# Mutating a nanobody against a NIPSNAP domain-containing protein

The target is a NIPSNAP domain-containing protein from Chloroflexota.

Target sequence: MFLIRRSFKIQQGKAREAAEIITQIGRGYESLDQRRPVRVYLSGTTVPGPADTVYMEWTEEALMSAYREGNEAPDWLLDLFGKLEKIQISTEIEFFEMYSGQ

Starting nanobody, numbered sequentially along the chain: QVQLVESGGGSVQAGGSLRLSCAASGSISSLDLMGWFRQAPGKEREGVAALYVSNGFPYYADSVKGRFTVSLDNAKNTVYLQMNSLKPEDTALYYCAAIKNGDLVGFSKKRIDYWGQGTQVTVSA

Co-folded model of the target and the binder:
């Protein structure tokens, strides 16, 4: 089992707007059966952490290739990414193997 | 605006090696994924290799695994494609591509924000 975390650095003051868009993207991926349940996090306002940063996390049983067949996003999902791009500064991705030593 | 400039294409005999380069300029800090597509005569454009700019984690098409290596030089904002053990079926026009907002769903043609002009690779028997 793997945890995938995507981090979005957002224009100052826009983190909640970005979180709403990122949540819609996550729900979109869930509705397409392309991701397991998505969680969205903020930090740097009510809790310590990097300011103007939004996180999206999900889990997968296997890490799949970016080139896998049938990997086309529909236009409504691409439109959500287009909205996010207007307020996003950068994005990063991290992969974690979930530890099961118990 | 991002501009992608490819170099390193050419002709080589089967079993040979080539190294392609893709230099990115402009607003490059916004890029999420960079990579390579290719199009052989009479074929659809297909993905070859890609990486996340933030961490260098690579992806490969099955047909090139173990023979091709994609890598990033962050200081030069340049992505390389090292092609070893070349075969005639690798003959194609190779395109550099970049996305501002990629994900694990796909490095698809609809999501490519920037294309290079392409560089020809020809592998003779």

None of these nanobodies has been made or assayed, so every structure and binding effect described is a computed prediction.

1. With G102A in CDR3, the nanobody is expected to bind about as well as the starting design, which remains the incumbent, or best design so far. Glycine only grazes the target's R6, and alanine does the same. The added methyl group appears to find nothing useful to pack against. Elsewhere the binder's Y59 loses its packing on target Y67, at no evident net cost.

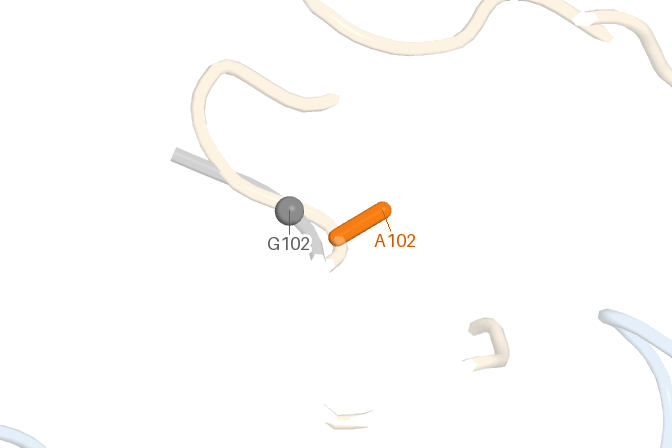
G102A, with the old side chain in gray and the new in orange; target residues, blue in the close-ups, are too distant to be drawn here. In every panel, a dashed line is a polar contact in that particular model; the text follows the consensus of the predictions, so the two can differ.

2. Y52L, in CDR2, is expected to give a much weaker binder. The tyrosine lies against I93 and F95, hydrophobic strand residues of the target, whereas the leucine variant cannot be placed on the target with confidence. Leucine is hydrophobic too, so this patch probably needs something more, such as the reach and flat face of an aromatic ring.

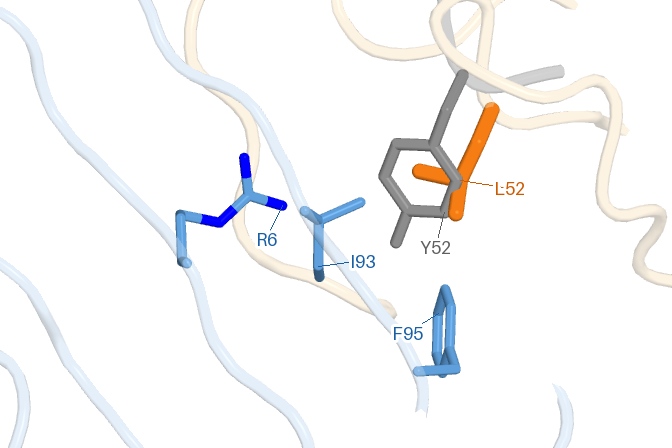
Y52L beside target residues R6, I93 and F95.

3. The variant combining S30A in CDR1 with Y52D is expected to be a much weaker binder than the incumbent. S30 only brushes target I89, while Y52 covers target I93 and F95. No reliable binding mode emerges after the change. A short, charged aspartate facing a hydrophobic patch is the likelier cause, although the two mutations are not separated.

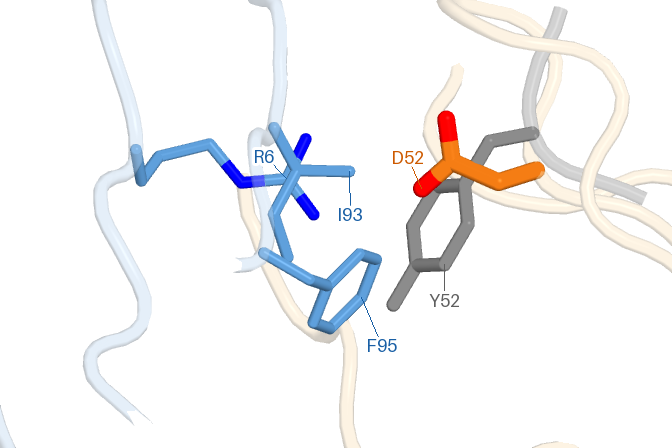
Y52D with the target's R6, I93 and F95.

4. Pairing Y52S with G106L in CDR3 is expected to make a far weaker binder, and the model of the complex is uncertain. Serine is too small to replace the ring on target I93 and F95. G106 makes only glancing contact with target A66 and N71, but leucine there could crowd the interface or restrict the loop's backbone. Either mutation could contribute.

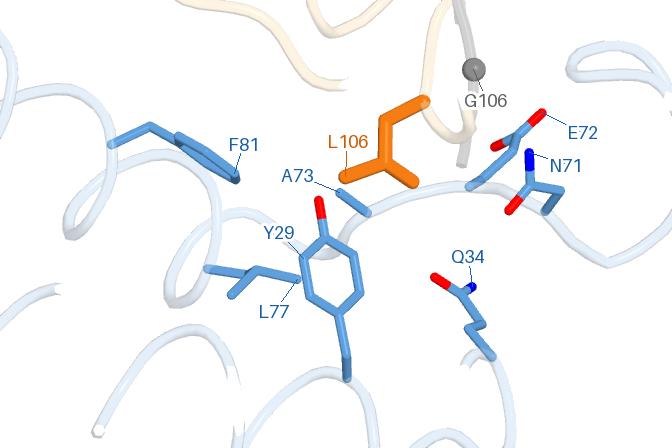
G106L among target residues including Y29, N71, E72, A73 and F81.

5. A much weaker binder is expected from D32E, in CDR1. The aspartate forms a salt bridge with target R6 and rests against T91, both on strands. Glutamate keeps the charge and adds just one methylene group, yet the variant finds no dependable position on the target. This suggests that the site depends on exactly where the carboxylate sits.

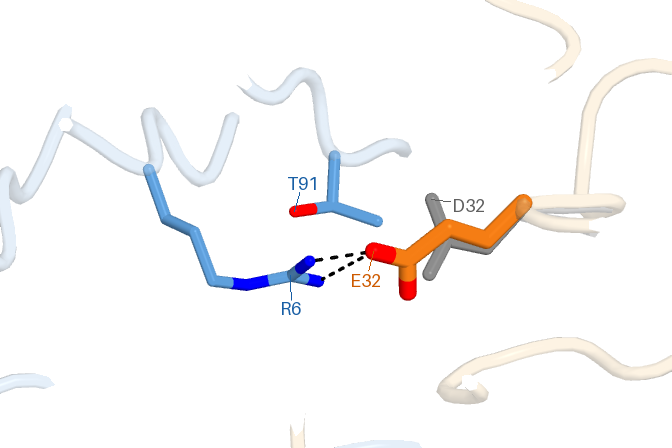
D32E next to the target's R6 and T91.

6. Y59H in CDR2 and G102W together are expected to yield a weaker binder. Y59 lies along the target loop at S65, A66 and Y67, and the smaller histidine keeps A66 and Y67 but gives up S65. Despite its bulk, W102 hardly reaches target R6. The cost may come from the reduced packing, from accommodating tryptophan, or from both.

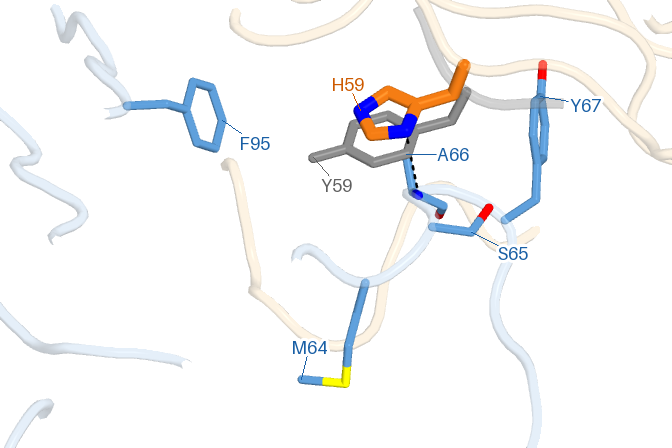
Y59H with target residues M64, S65, A66, Y67 and F95.

7. Carrying F57P in CDR2 and K100R in CDR3, the nanobody is expected to be a much weaker binder. In the incumbent, F57 meets target F95 and K100 forms a salt bridge with E85 on a target helix. The variant has no trustworthy docked arrangement. Arginine preserves the positive charge, whereas proline removes an aromatic ring and constrains the backbone, which makes F57P the more plausible cause.

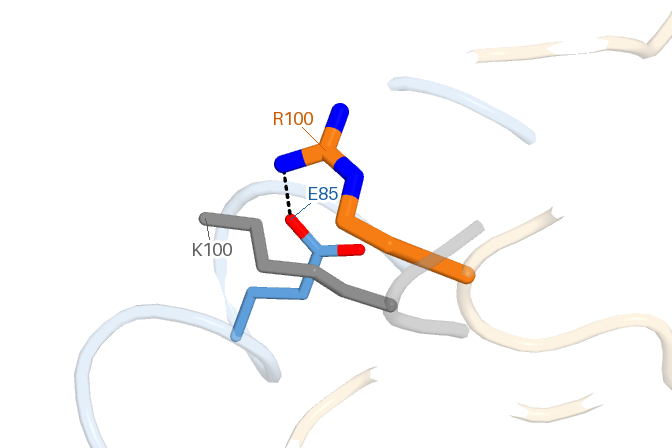
K100R near target E85.

8. Y52M with D113N, in CDR3, is expected to produce a far weaker binder. D113 sits close to target E85, so a neutral asparagine might in principle ease their repulsion, but the complex is too uncertain to reveal any such benefit. Flexible methionine probably cannot replace tyrosine on target I93 and F95, in keeping with the Y52L result.

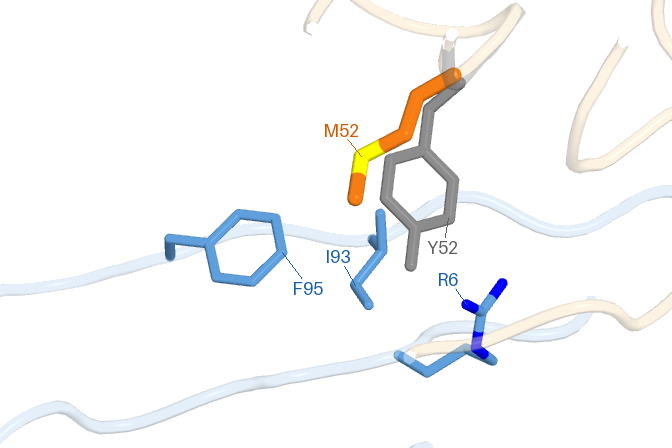
Y52M alongside R6, I93 and F95 of the target.

9. The combination of S54K in CDR2 and F107Q in CDR3 is expected to be a much weaker binder. S54 rests against target E92, while F107 packs against target Y67 and shares a backbone-to-backbone hydrogen bond with A66. Lysine beside a glutamate looks attractive on paper, but no convincing complex results. Its length may be a problem, as may the loss of a hydrophobic side chain at 107.

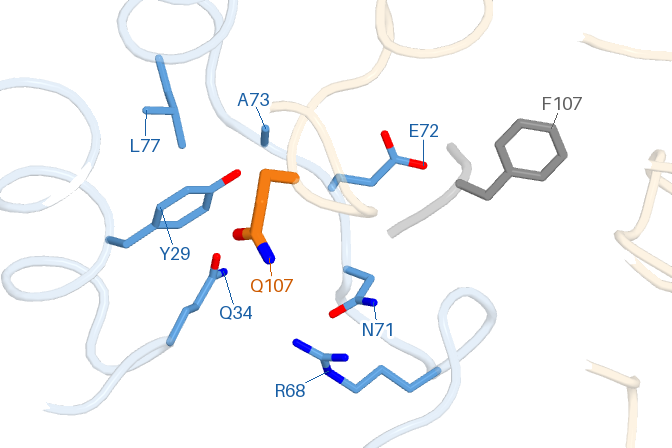
F107Q, overlaid on the earlier design's pose, with target residues including Y29, N71, E72 and A73.

10. With S30T and K100R, the nanobody is expected to be a stronger binder, and this variant becomes the incumbent. Threonine skims target I89 just as serine does. R100 packs against target E85, where lysine made a salt bridge. These contacts do not readily explain the gain, and neither mutation can be credited alone. Since arginine is acceptable here, proline looks still more suspect in variant 7.

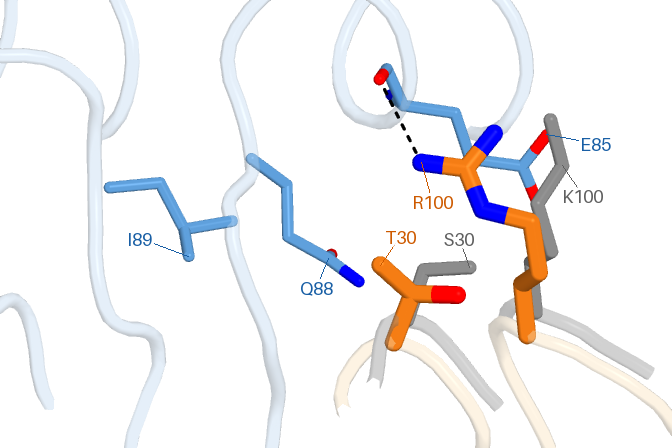
K100R and S30T with target residues E85, Q88 and I89.

11. Adding Y59Q is expected to give a stronger binder, so the mutation is carried forward. Tyrosine's packing across target S65, A66 and Y67 gives way to a glutamine that touches A66 and hydrogen bonds to its backbone. Loops often leave backbone groups available to a flexible amide. That bond may outweigh the losses elsewhere: a backbone hydrogen bond from binder A50 to target Y67, and the packing of binder D103 on target F81.

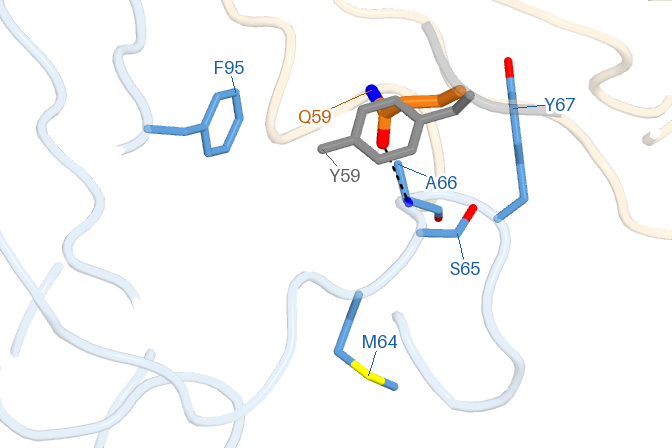
Y59Q beside the target's M64, S65, A66, Y67 and F95.

12. The D32W variant is expected to be a much weaker binder than the new incumbent. Tryptophan spreads over target R6, T91, E92 and I93, but R6 loses its salt bridges to both D32 and D103 of the binder. New contacts appear, including a hydrogen bond from D103 to target Y29 and packing of binder L104 on R6. Broader contact apparently cannot make up for depriving that arginine of its acidic partners.

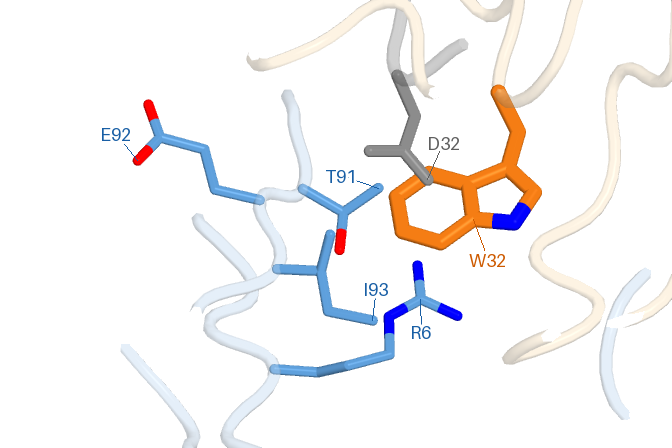
D32W with target residues R6, T91, E92 and I93.

13. A stronger binder is expected from L33A in CDR1 together with F107L, and both join the incumbent. Position 33 has no persistent target contact before or after. By this stage F107 lies against target E72 and A73, having changed partners since the start, and leucine keeps both contacts. Elsewhere, binder F57 gains packing on target L63, and binder Q59 on target Y67. The smaller side chains may let the nanobody settle more closely, though their separate contributions are unknown.

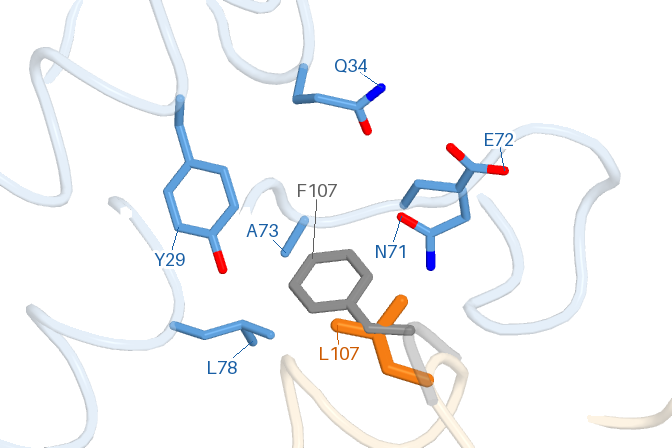
F107L among target residues including Y29, E72, A73 and L78.

14. Introducing S54Y with the reversion L107F is expected to leave a far weaker binder. The incumbent has S54 against target E92 and L107 against target E72 and A73, while the variant's placement is unresolved. Earlier incumbents accommodate F107, so suspicion falls on the bulky tyrosine, echoing the lysine in variant 9. However, phenylalanine might behave differently now that position 33 is alanine.

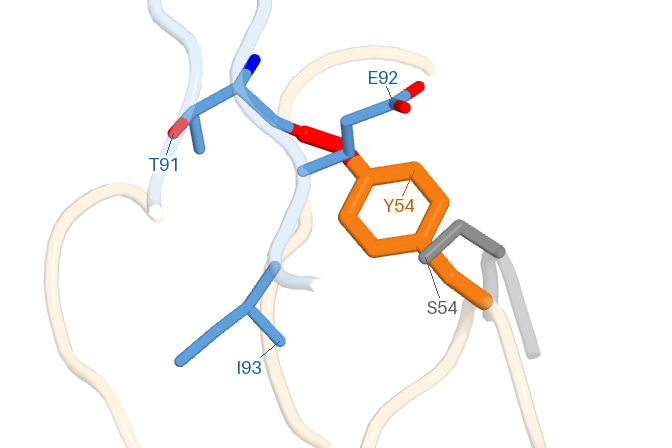
S54Y near the target's T91, E92 and I93.

15. When Y52L and N55G are combined in CDR2, the result is expected to be a much weaker binder. Y52 covers target I93 and F95, and N55 hydrogen bonds to the backbone of I93, so both mutations alter the hold on the same strand. No credible bound structure is obtained. Y52L alone is damaging in variant 2, which leaves the cost of losing the asparagine unclear.

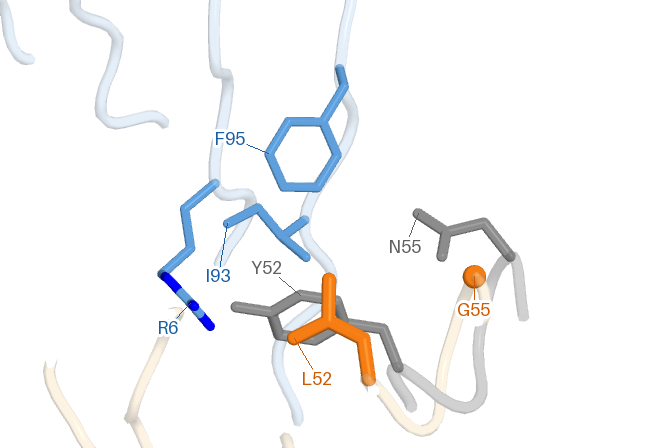
Y52L and N55G with target residues R6, I93 and F95.

16. On its own, G102W is expected to make a weaker binder. Where glycine scarcely meets target R6, tryptophan makes a backbone hydrogen bond to it and leans on target A66. Other contacts form too, but the binder loses the salt bridge from D103 to target R6, along with the packing of F57 on target L63 and of L104 on target F81. The large ring seems to rearrange the interface unfavorably, and may also have contributed to the result of variant 6.

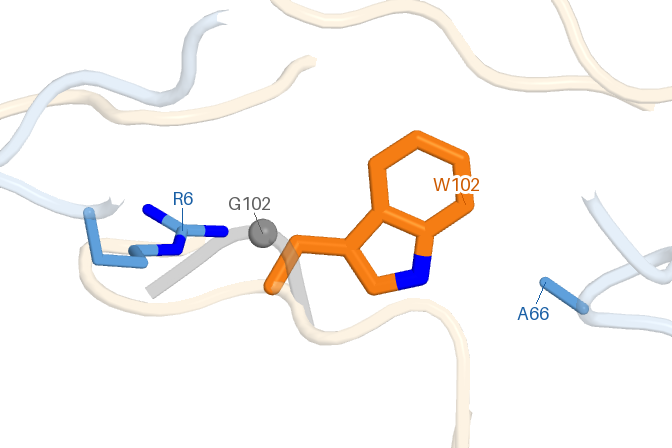
G102W beside target R6 and A66.

17. With F57V, the nanobody is expected to be a much weaker binder. Phenylalanine spans target L63 and F95, whereas the shorter, branched valine reaches only F95. Binder Q59, R100 and L107 also lose contacts with target Y67, Q88 and E72, respectively, and new packing on target A66 and N71 does not appear to compensate. The ring probably helps to seat the wider interface.

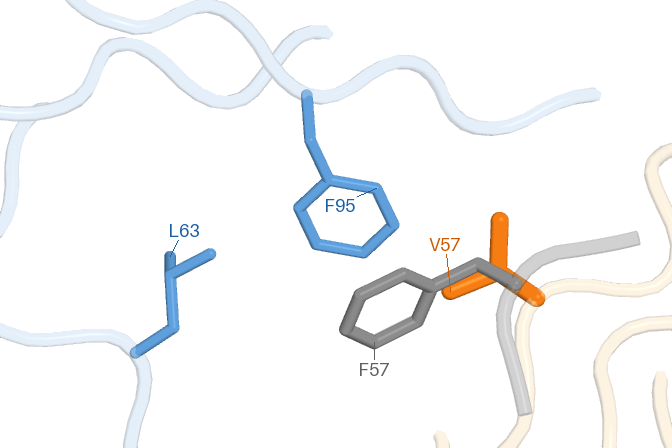
F57V with the target's L63 and F95.

The best design overall is variant 13, which carries S30T, L33A, Y59Q, K100R and F107L. It is expected to be a much stronger binder than the starting nanobody, and its interface is modelled with confidence.

Final sequence: QVQLVESGGGSVQAGGSLRLSCAASGSISTLDAMGWFRQAPGKEREGVAALYVSNGFPQYADSVKGRFTVSLDNAKNTVYLQMNSLKPEDTALYYCAAIRNGDLVGLSKKRIDYWGQGTQVTVSA

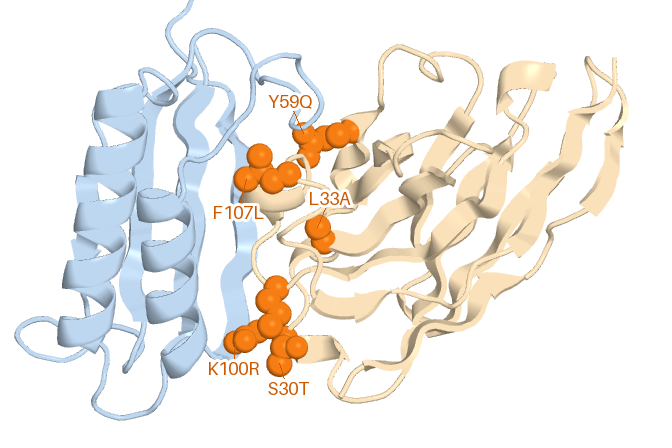
The whole final complex, with the target in pale blue, the binder in pale orange and the side chains that differ from the start as orange spheres.

Against this target, the predictions favor aromatic residues at binder positions 52 and 57, covering the hydrophobic surface formed by target L63, I93 and F95. They also favor acidic partners for target R6: aspartate specifically at 32, supported by D103, which pairs with target R35 as well. Amide side chains suit the target's available backbone, with N55 bonding to I93 and Q59 to A66.

In CDR3, the favored design meets the target's helical residues L78, F81 and E85 with R100, N101, L104 and R111, and places leucine at 107 against target E72 and A73. The support for T30, A33, R100 and L107 comes only from paired mutations, as does the case for keeping position 54 small.

The predictions argue against replacing the rings at 52 and 57, lengthening or neutralizing the side chain at 32, and putting tryptophan at 102, where alanine is tolerated. Extra packing is a poor trade in these models when it costs the salt bridges to target R6.